Target, a carbohydrate-binding domain-containing protein from Porphyromonas (possibly a single domain of it): MTPDTPIIPFLPVLDALDLTSNEVLMEEKALRLPIMTNNWPAQHGYMPLTCVDLAYTDTGLYLRFYSRGRGLKATISEDGGRVHLDSCVEAFLRMPGEDRYYNFEFNCIGACDASHRLSREESEPLTPADYLEIRRAASERRDTVFEQRQGIQSFWVSVKVSWRILGLIRSSQIPDHIEGNFYKCGDETVIPHFASWQPIHSAEPDFHRPESFARLNLASRD

Starting design, a 66-residue minibinder: GYMDRIRKNANDPARIMLLITKHGDQMDLYELYRTVKAIFDGQKNPSNRKVLEALLPEVANFIKEQ

The two are predicted to dock like this:
């Protein structure tokens, strides 16, 4: 039996909910993807539990990440910072027909680093105005930074990316699919780790591998 | 309880993972390990087995961190 392509549901009521309050609807109705592939186990054996819930509306893409594991770190409070050094969750997305992709990276307090890029080395950072259209809420407070919280910790990050950030001028342009991969990392956490939804084939940890992106269908809006 | 909810989701390991991430502080971790192990041992779907197999060492890590 061939696995079906995952389908991101159309849940228009999300536009009427704040990002914290959408938890129940996302738990019950969203597409849920496990971020549980360790591509580099000899180098980095540790992998926390992480998943992402996905849904969309006429105005944007909704993502809700959940993670549970050893410790938390949140030293970056400003957008555009190196949030991947903290406890961090990521979505890399490519719109149909494009060779460039977007990377959206969020640490556990909701600070975001995002760019439109061809590769790790060739990128155009999103602007401060763009960050206003990447809406975020997190279980940890945005204004509180910390080097380490010890023990088993859980966090969530709830996100809305407007379709305009993904390059759409009108909602009629919302495609029937996108491509992407989703990640959990913590490059400078107590136990550095790197996990993905879809497998990555590289010698060293590297999330900038668009050949690893998989198709995600968008459910019909009707 | 929680173990009944986990067993009801034997064929949806991403849901099991969500339940653990949200409610793990309220679970008996040894009972959780045994429950997930039993689901894995009985699981025939290859995609589900892969997720469950990845889940087990992390539940074991939670026990070690108690």
């Amino acid at each position: 039996m061939t696995p079906d392509t995952p389908i991101i549901p159309f849940l228009p009521v999300l536009d009427a909910l704040d990002l914290t309050s959408n938890e129940v609807l996302m738990e019950e109705k969203a597409l849920r993807l496990p971020i549980m592939t360790n591509n580099w186990p000899a180098q980095h054996g540790y992998m926390p539990l992480t998943c992402v819930d996905l849904a969309y509306t006429d105005t944007g893409l909704y993502l809700r990440f959940y993670s549970r594991g050893r410790g938390l770190k949140a030293t970056i409070s400003e957008d555009g910072g190196r949030v991947h050094l903290d406890s961090c969750v990521e979505a890399f997305l490519r719109m149909p027909g494009e060779d460039r992709y977007y990377n959206f990276e969020f640490n556990c307090i909701g600070a975001c680093d995002a760019s439109h890029r061809l590769s790790r080395e060739e990128s155009e950072p999103l602007t401060p105005a763009d960050y206003l259209e990447i809406r975020r809420a997190a279980s940890e407070r945005r204004d509180t930074v910390f080097e380490q919280r010890q023990g088993i910790q859980s966090f969530w990050v709830s996100v809305k990316v407007s379709w305009r950030i993904l390059g759409l001028i009108r909602s009629s342009q919302i495609p029937d699919h996108i491509e992407g991969n989703f990640y959990k990392c913590g490059d400078e956490t107590v136990i550095p780790h790197f996990a993905s939804w879809q497998p990555i084939h590289s010698a060293e940890p590297d999330f900038h591998r668009p050949e690893s992106f998989a198709r995600l269908n968008l459910a019909s809006r009707d | 309880g929680y173990m009944d909810r986990i067993r009801k989701n034997a064929n949806d390991p991403a849901r099991i993972m969500l339940l653990i991430t949200k409610h793990g502080d309220q679970m008996d971790l040894y009972e959780l390990y045994r429950t997930v192990k039993a689901i894995f041992d009985g699981q025939k779907n290859p995609s589900n087995r892969k997720v469950l197999e990845a889940l087990l060492p992390e539940v074991a890590n939670f026990i070690k961190e108690q």

The site on the target spanned strands bearing R32, P34, L49, T50, C51, Y66, R68, R70 and I152. It was bordered by the helical residues E23 and E27 and by loops containing M36 and Y46 to P48. The binder faced this surface with helices 2 and 4.

All structures and binding outcomes were computed predictions, and none was measured. Each step introduced mutations into the best design so far, called the template.

## Step 1: D25G

For the D25G variant, the predicted strength of binding persisted. In helix 2, D25 had formed a salt bridge with target R68, which glycine only grazed. The bridge therefore appeared dispensable, although its removal brought no gain and the template was unchanged.

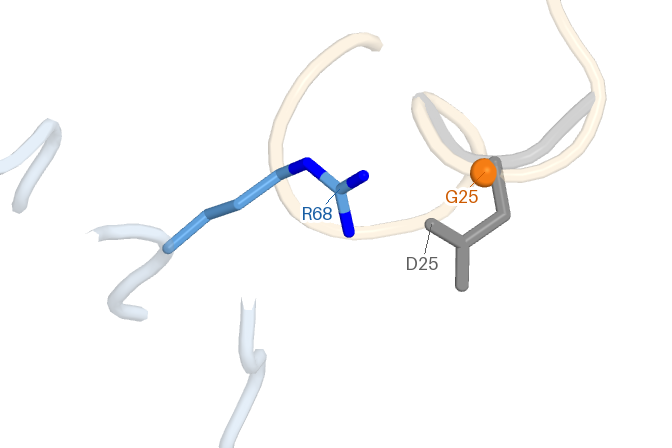
D25G beside target R68, with the old side chain in gray, the new residue in orange and the target in blue. Each close-up shows one of several predicted models, with close polar atoms joined by dashes; some don't hold up in repeat predictions, and the text doesn't count them.

## Step 2: N9A/E65L

In silico, the affinity of N9A/E65L improved over the template. Position 9, in helix 1, had no stable target contact before or after. In helix 4, L65 gave up the glutamate's salt bridge to target R70 but still lay against R70 and I152. Binder F62 gained contact with target G69, while binder M17 and E58 lost target L49 and Y46, respectively. Leucine may have suited the nonpolar I152, but neither mutation was tested alone. Both were carried forward.

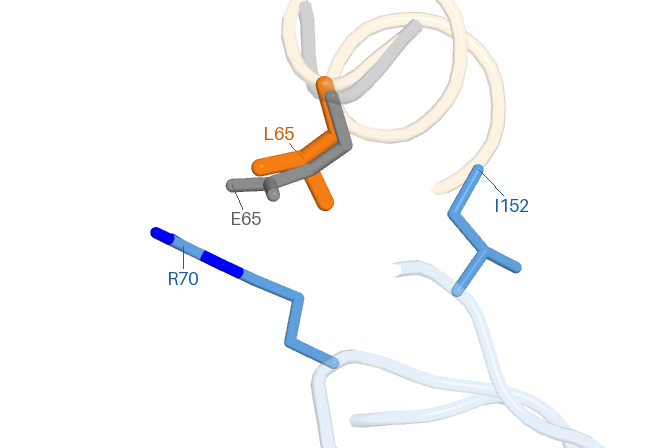
E65L with target R70 and I152.

## Step 3: I20L

The model indicated that I20L greatly weakened the interface. Both isomers rested against target L49 from helix 2, so the contacts did not explain the loss. The branching of isoleucine may have fitted this space, or the binder's own core, better. I20 was retained.

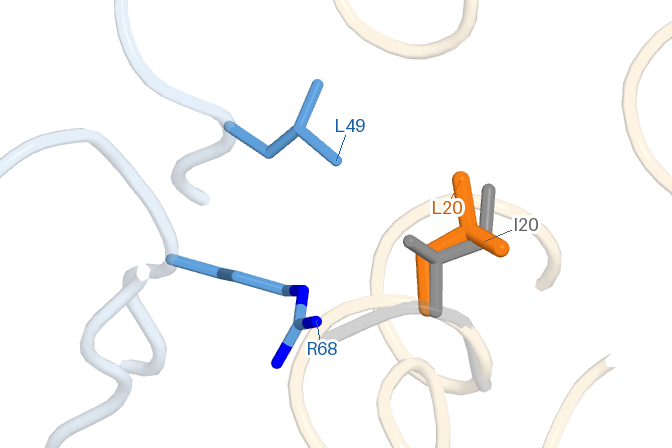
I20L with target L49 and R68.

## Step 4: E58K/L65G

With E58K/L65G installed, the design was predicted to be a far inferior binder. In helix 4, K58 kept the contact with target M47 but exchanged L49 for P48, while G65 lost target R70 and scarcely reached I152. Packing also shifted around binder M17, V51, A54 and L55. Glycine removes side-chain surface and tends to destabilize helices, and lysine reversed the charge at 58, so either could have contributed. Neither was kept.

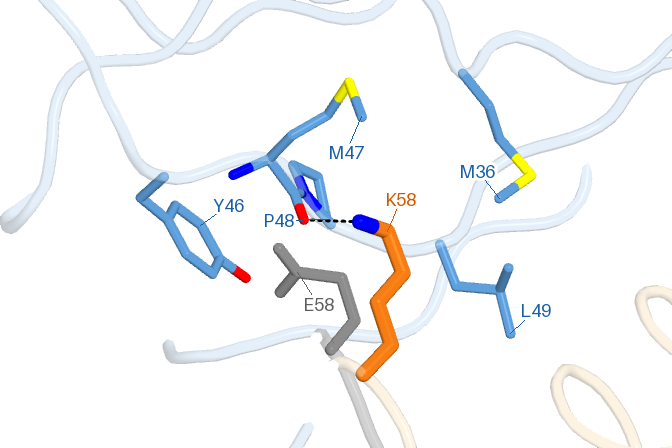
E58K with target M36 and Y46 to L49.

## Step 5: L55K

The computed reading of L55K was a probable large loss in affinity. L55, in helix 4, had packed against target L49, whereas the variant could not be placed reliably on the target. The cost of burying a charge against a hydrophobic surface was a plausible cause. The template stood.

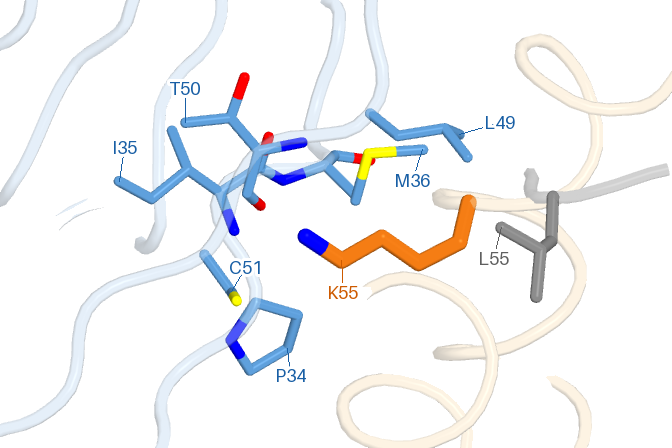
L55K laid onto the earlier design's pose, with target P34 to M36 and L49 to C51.

## Step 6: K22R/F62I

Set against the template, K22R/F62I was modelled as a much weaker binder. In helix 2, R22 preserved the lysine's salt bridges to target E23 and E27 and its contact with Y66. In helix 4, F62 had covered target L49, R68, G69 and I152, but isoleucine only brushed R68. Binder A54 also lost target M36. These changes pointed to the smaller residue at 62, although its effect was not isolated. The pair was discarded.

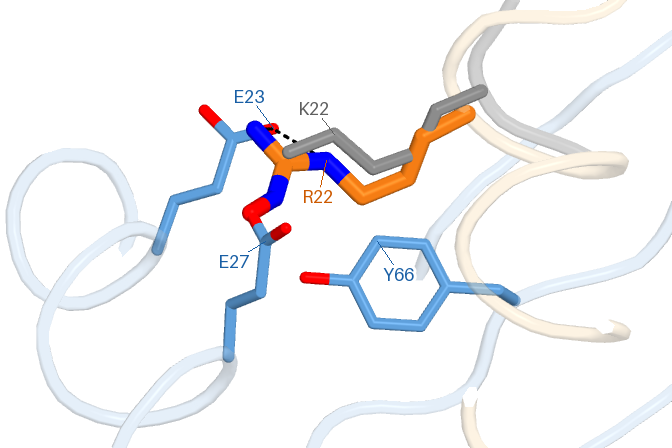
K22R with target E23, E27 and Y66.

## Step 7: L55I

For the L55I variant, the predicted strength of binding grew markedly. Isoleucine contacted target L49 just as leucine had. The difference appeared one helical turn away, where binder E58 gained a hydrogen bond to target Y46 and packing against Y46 and P48. The β-branched side chain may have seated helix 4 better against this loop. L55I entered the template.

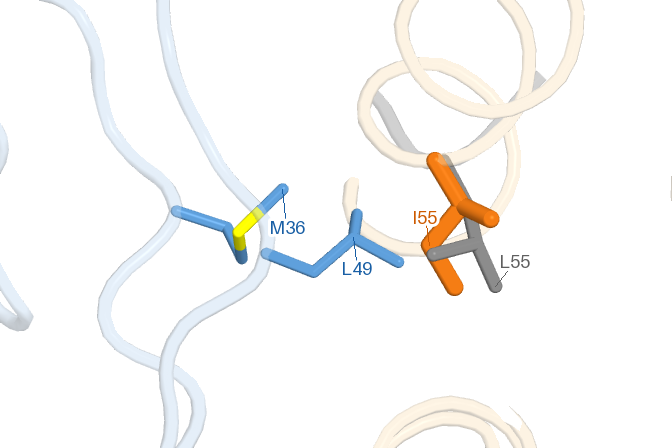
L55I with target M36 and L49.

## Step 8: E58Y

In silico, the affinity of E58Y declined sharply relative to the template. Glutamate had engaged target Y46, P48 and L49, whereas tyrosine kept only P48. Binder I55 and F62 also lost target L49, although binder M17 gained it. The bulky ring may have pushed helix 4 away from that residue. E58 was retained.

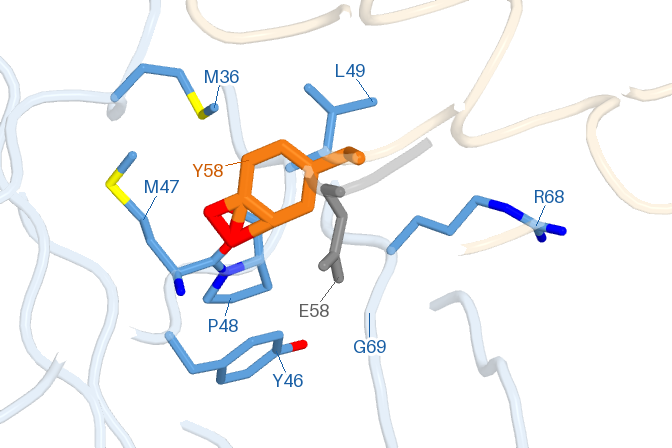
E58Y amid target residues including Y46, P48 and L49.

## Step 9: F62K

According to the model, F62K severely weakened the interface. Of the phenylalanine's target partners, lysine packed only against I152, and it placed a positive charge near R68. The hydrogen bond from binder E58 to target Y46 also disappeared. Lost packing and charge repulsion probably acted together, and the mutation was dropped.

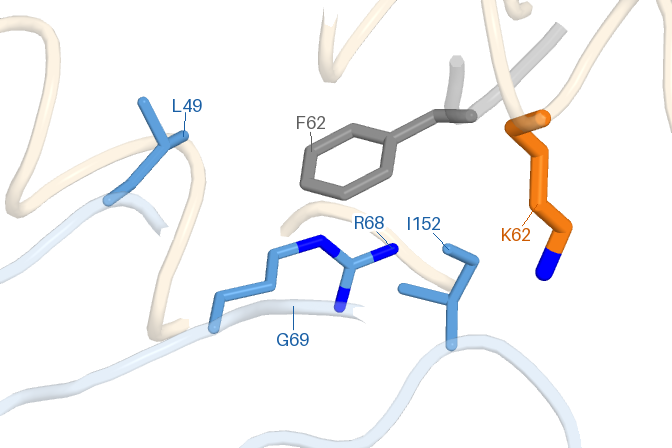
F62K with target L49, R68, G69 and I152.

## Step 10: R5Q/L65E

With R5Q/L65E installed, the design was expected to be an equivalent binder. In helix 1, R5 had made only glancing contact with target E27, and glutamine had no stable partner. E65 restored the salt bridge to target R70 and kept the packing against R70 and I152. Binder R15 lost its hydrogen bond to the target E27 backbone, and binder F62 lost target G69. Unless the mutations offset each other, position 65 accepted either residue, which cautioned against crediting step 2 to leucine alone. The template was unchanged.

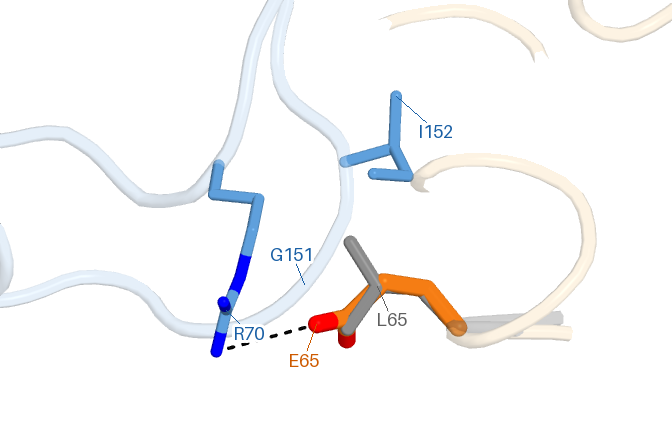
L65E with target R70, G151 and I152.

## Step 11: E58N

The prediction for E58N was that it probably made no real difference. Asparagine lost target Y46 but hydrogen-bonded to the backbone of M47 and stayed against P48 and L49. A negative charge thus seemed unnecessary here. The template kept E58.

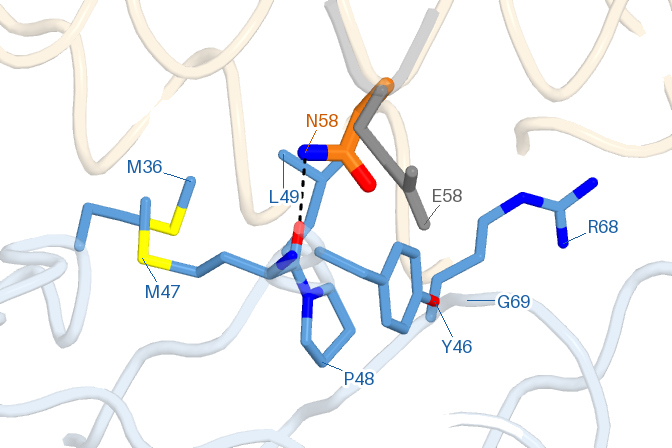
E58N amid target residues including Y46, M47, P48 and L49.

## Step 12: E58D

Compared with the template, E58D was modelled as an equivalent binder. The shorter aspartate lost target Y46 and formed no replacement hydrogen bond, yet still touched P48 and L49. This suggested that the Y46 bond was dispensable and was unlikely to explain step 7 by itself. The mutation was not adopted.

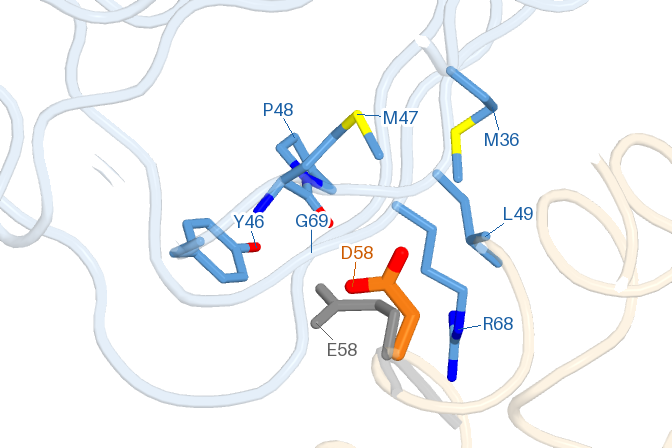
E58D amid target residues including Y46, P48 and L49.

## Step 13: K22E/V51L

For K22E/V51L, the predicted strength of binding shrank greatly. Binder E22 still touched target Y66 but lost the salt bridges to E23 and E27. In helix 4, L51 kept target P34 and added M36, which binder A54 lost. Placing an acid beside the target's glutamates was the likelier cause, though a cost from V51L could not be excluded. Neither mutation was kept.

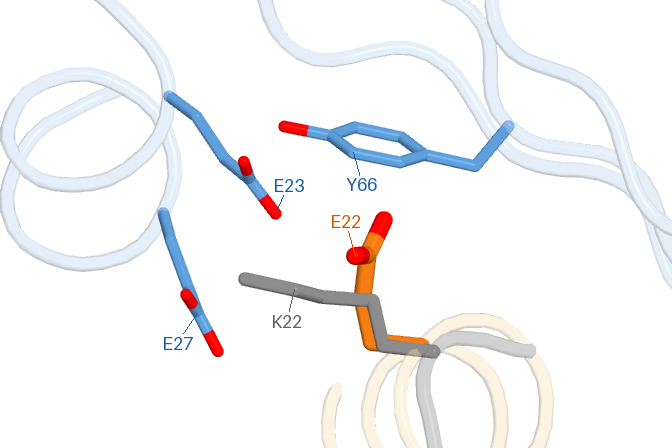
K22E with target E23, E27 and Y66.

## Step 14: M17I

The computed affinity of M17I improved over the template. From helix 2, methionine had contacted target P34, M36 and C51. Isoleucine kept these and added L49 and T50, while binder A14 gained target P34 and binder V51 gained target M36. A compact, less flexible side chain apparently fitted this largely nonpolar patch more closely. M17I was carried forward.

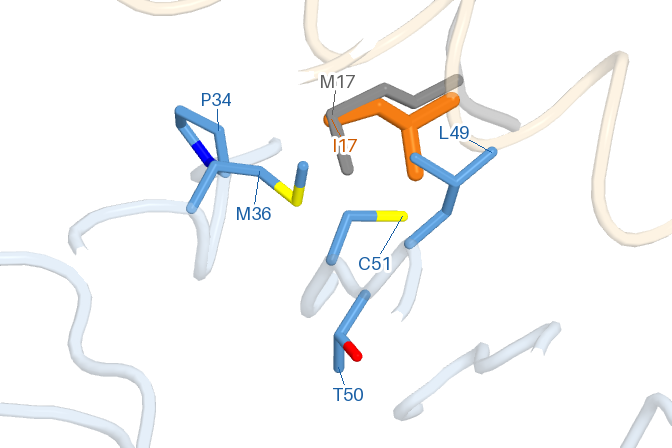
M17I with target P34, M36, L49, T50 and C51.

## Step 15: L18Y/F62W

The model indicated that L18Y/F62W left the interface about as strong as before. In helix 2, Y18 gained hydrogen bonds to target E23 and E27 and kept R32 and Y66, but lost C51. W62 retained target L49, R68 and I152 but not G69. Binder E58 and N61 picked up target R70, whereas binder I17 lost target P34, and binder K22 lost its bridge to target E27 and its contact with Y66. Gains and losses may have cancelled, and the template stood.

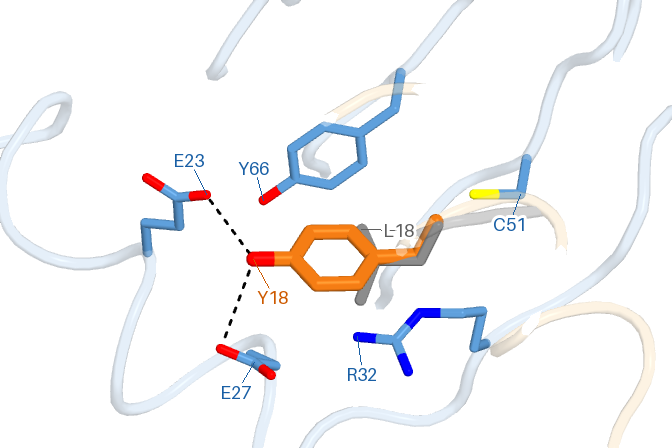
L18Y with target E23, E27, R32, C51 and Y66.

## Final design and predicted preferences

The best design carried N9A/M17I/L55I/E65L and was predicted to bind far better than the start, with a confidently modelled interface.

Final sequence: GYMDRIRKAANDPARIILLITKHGDQMDLYELYRTVKAIFDGQKNPSNRKVLEAILPEVANFIKLQ

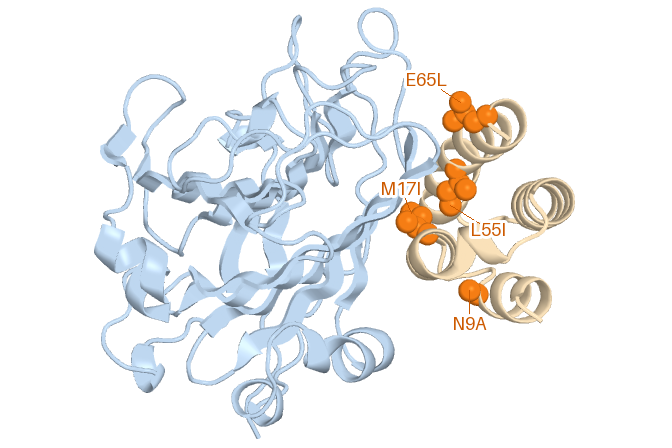
The final complex, with the target in pale blue, the binder in pale orange and side chains that differ from the start as orange spheres.

The predictions favored a closely fitted hydrophobic center around target L49, with isoleucine at binder positions 17, 20 and 55. Shape appeared to matter, since leucine fared much worse at both 20 and 55. At position 62 they favored an aromatic ring across target L49, R68 and I152, either phenylalanine or, alongside L18Y, tryptophan. Paired mutations suggested a positive charge at 22, facing target E23 and E27.

The margins were more permissive. Position 58 accepted glutamate, aspartate or asparagine, all of which stayed against target L49, and salt bridges from 25 and 65 seemed optional. The predictions disfavored lysine at 55 or 62 and tyrosine at 58. With less certainty, because they were tested only in pairs, they also argued against an acid at 22, lysine at 58, isoleucine at 62 and glycine at 65.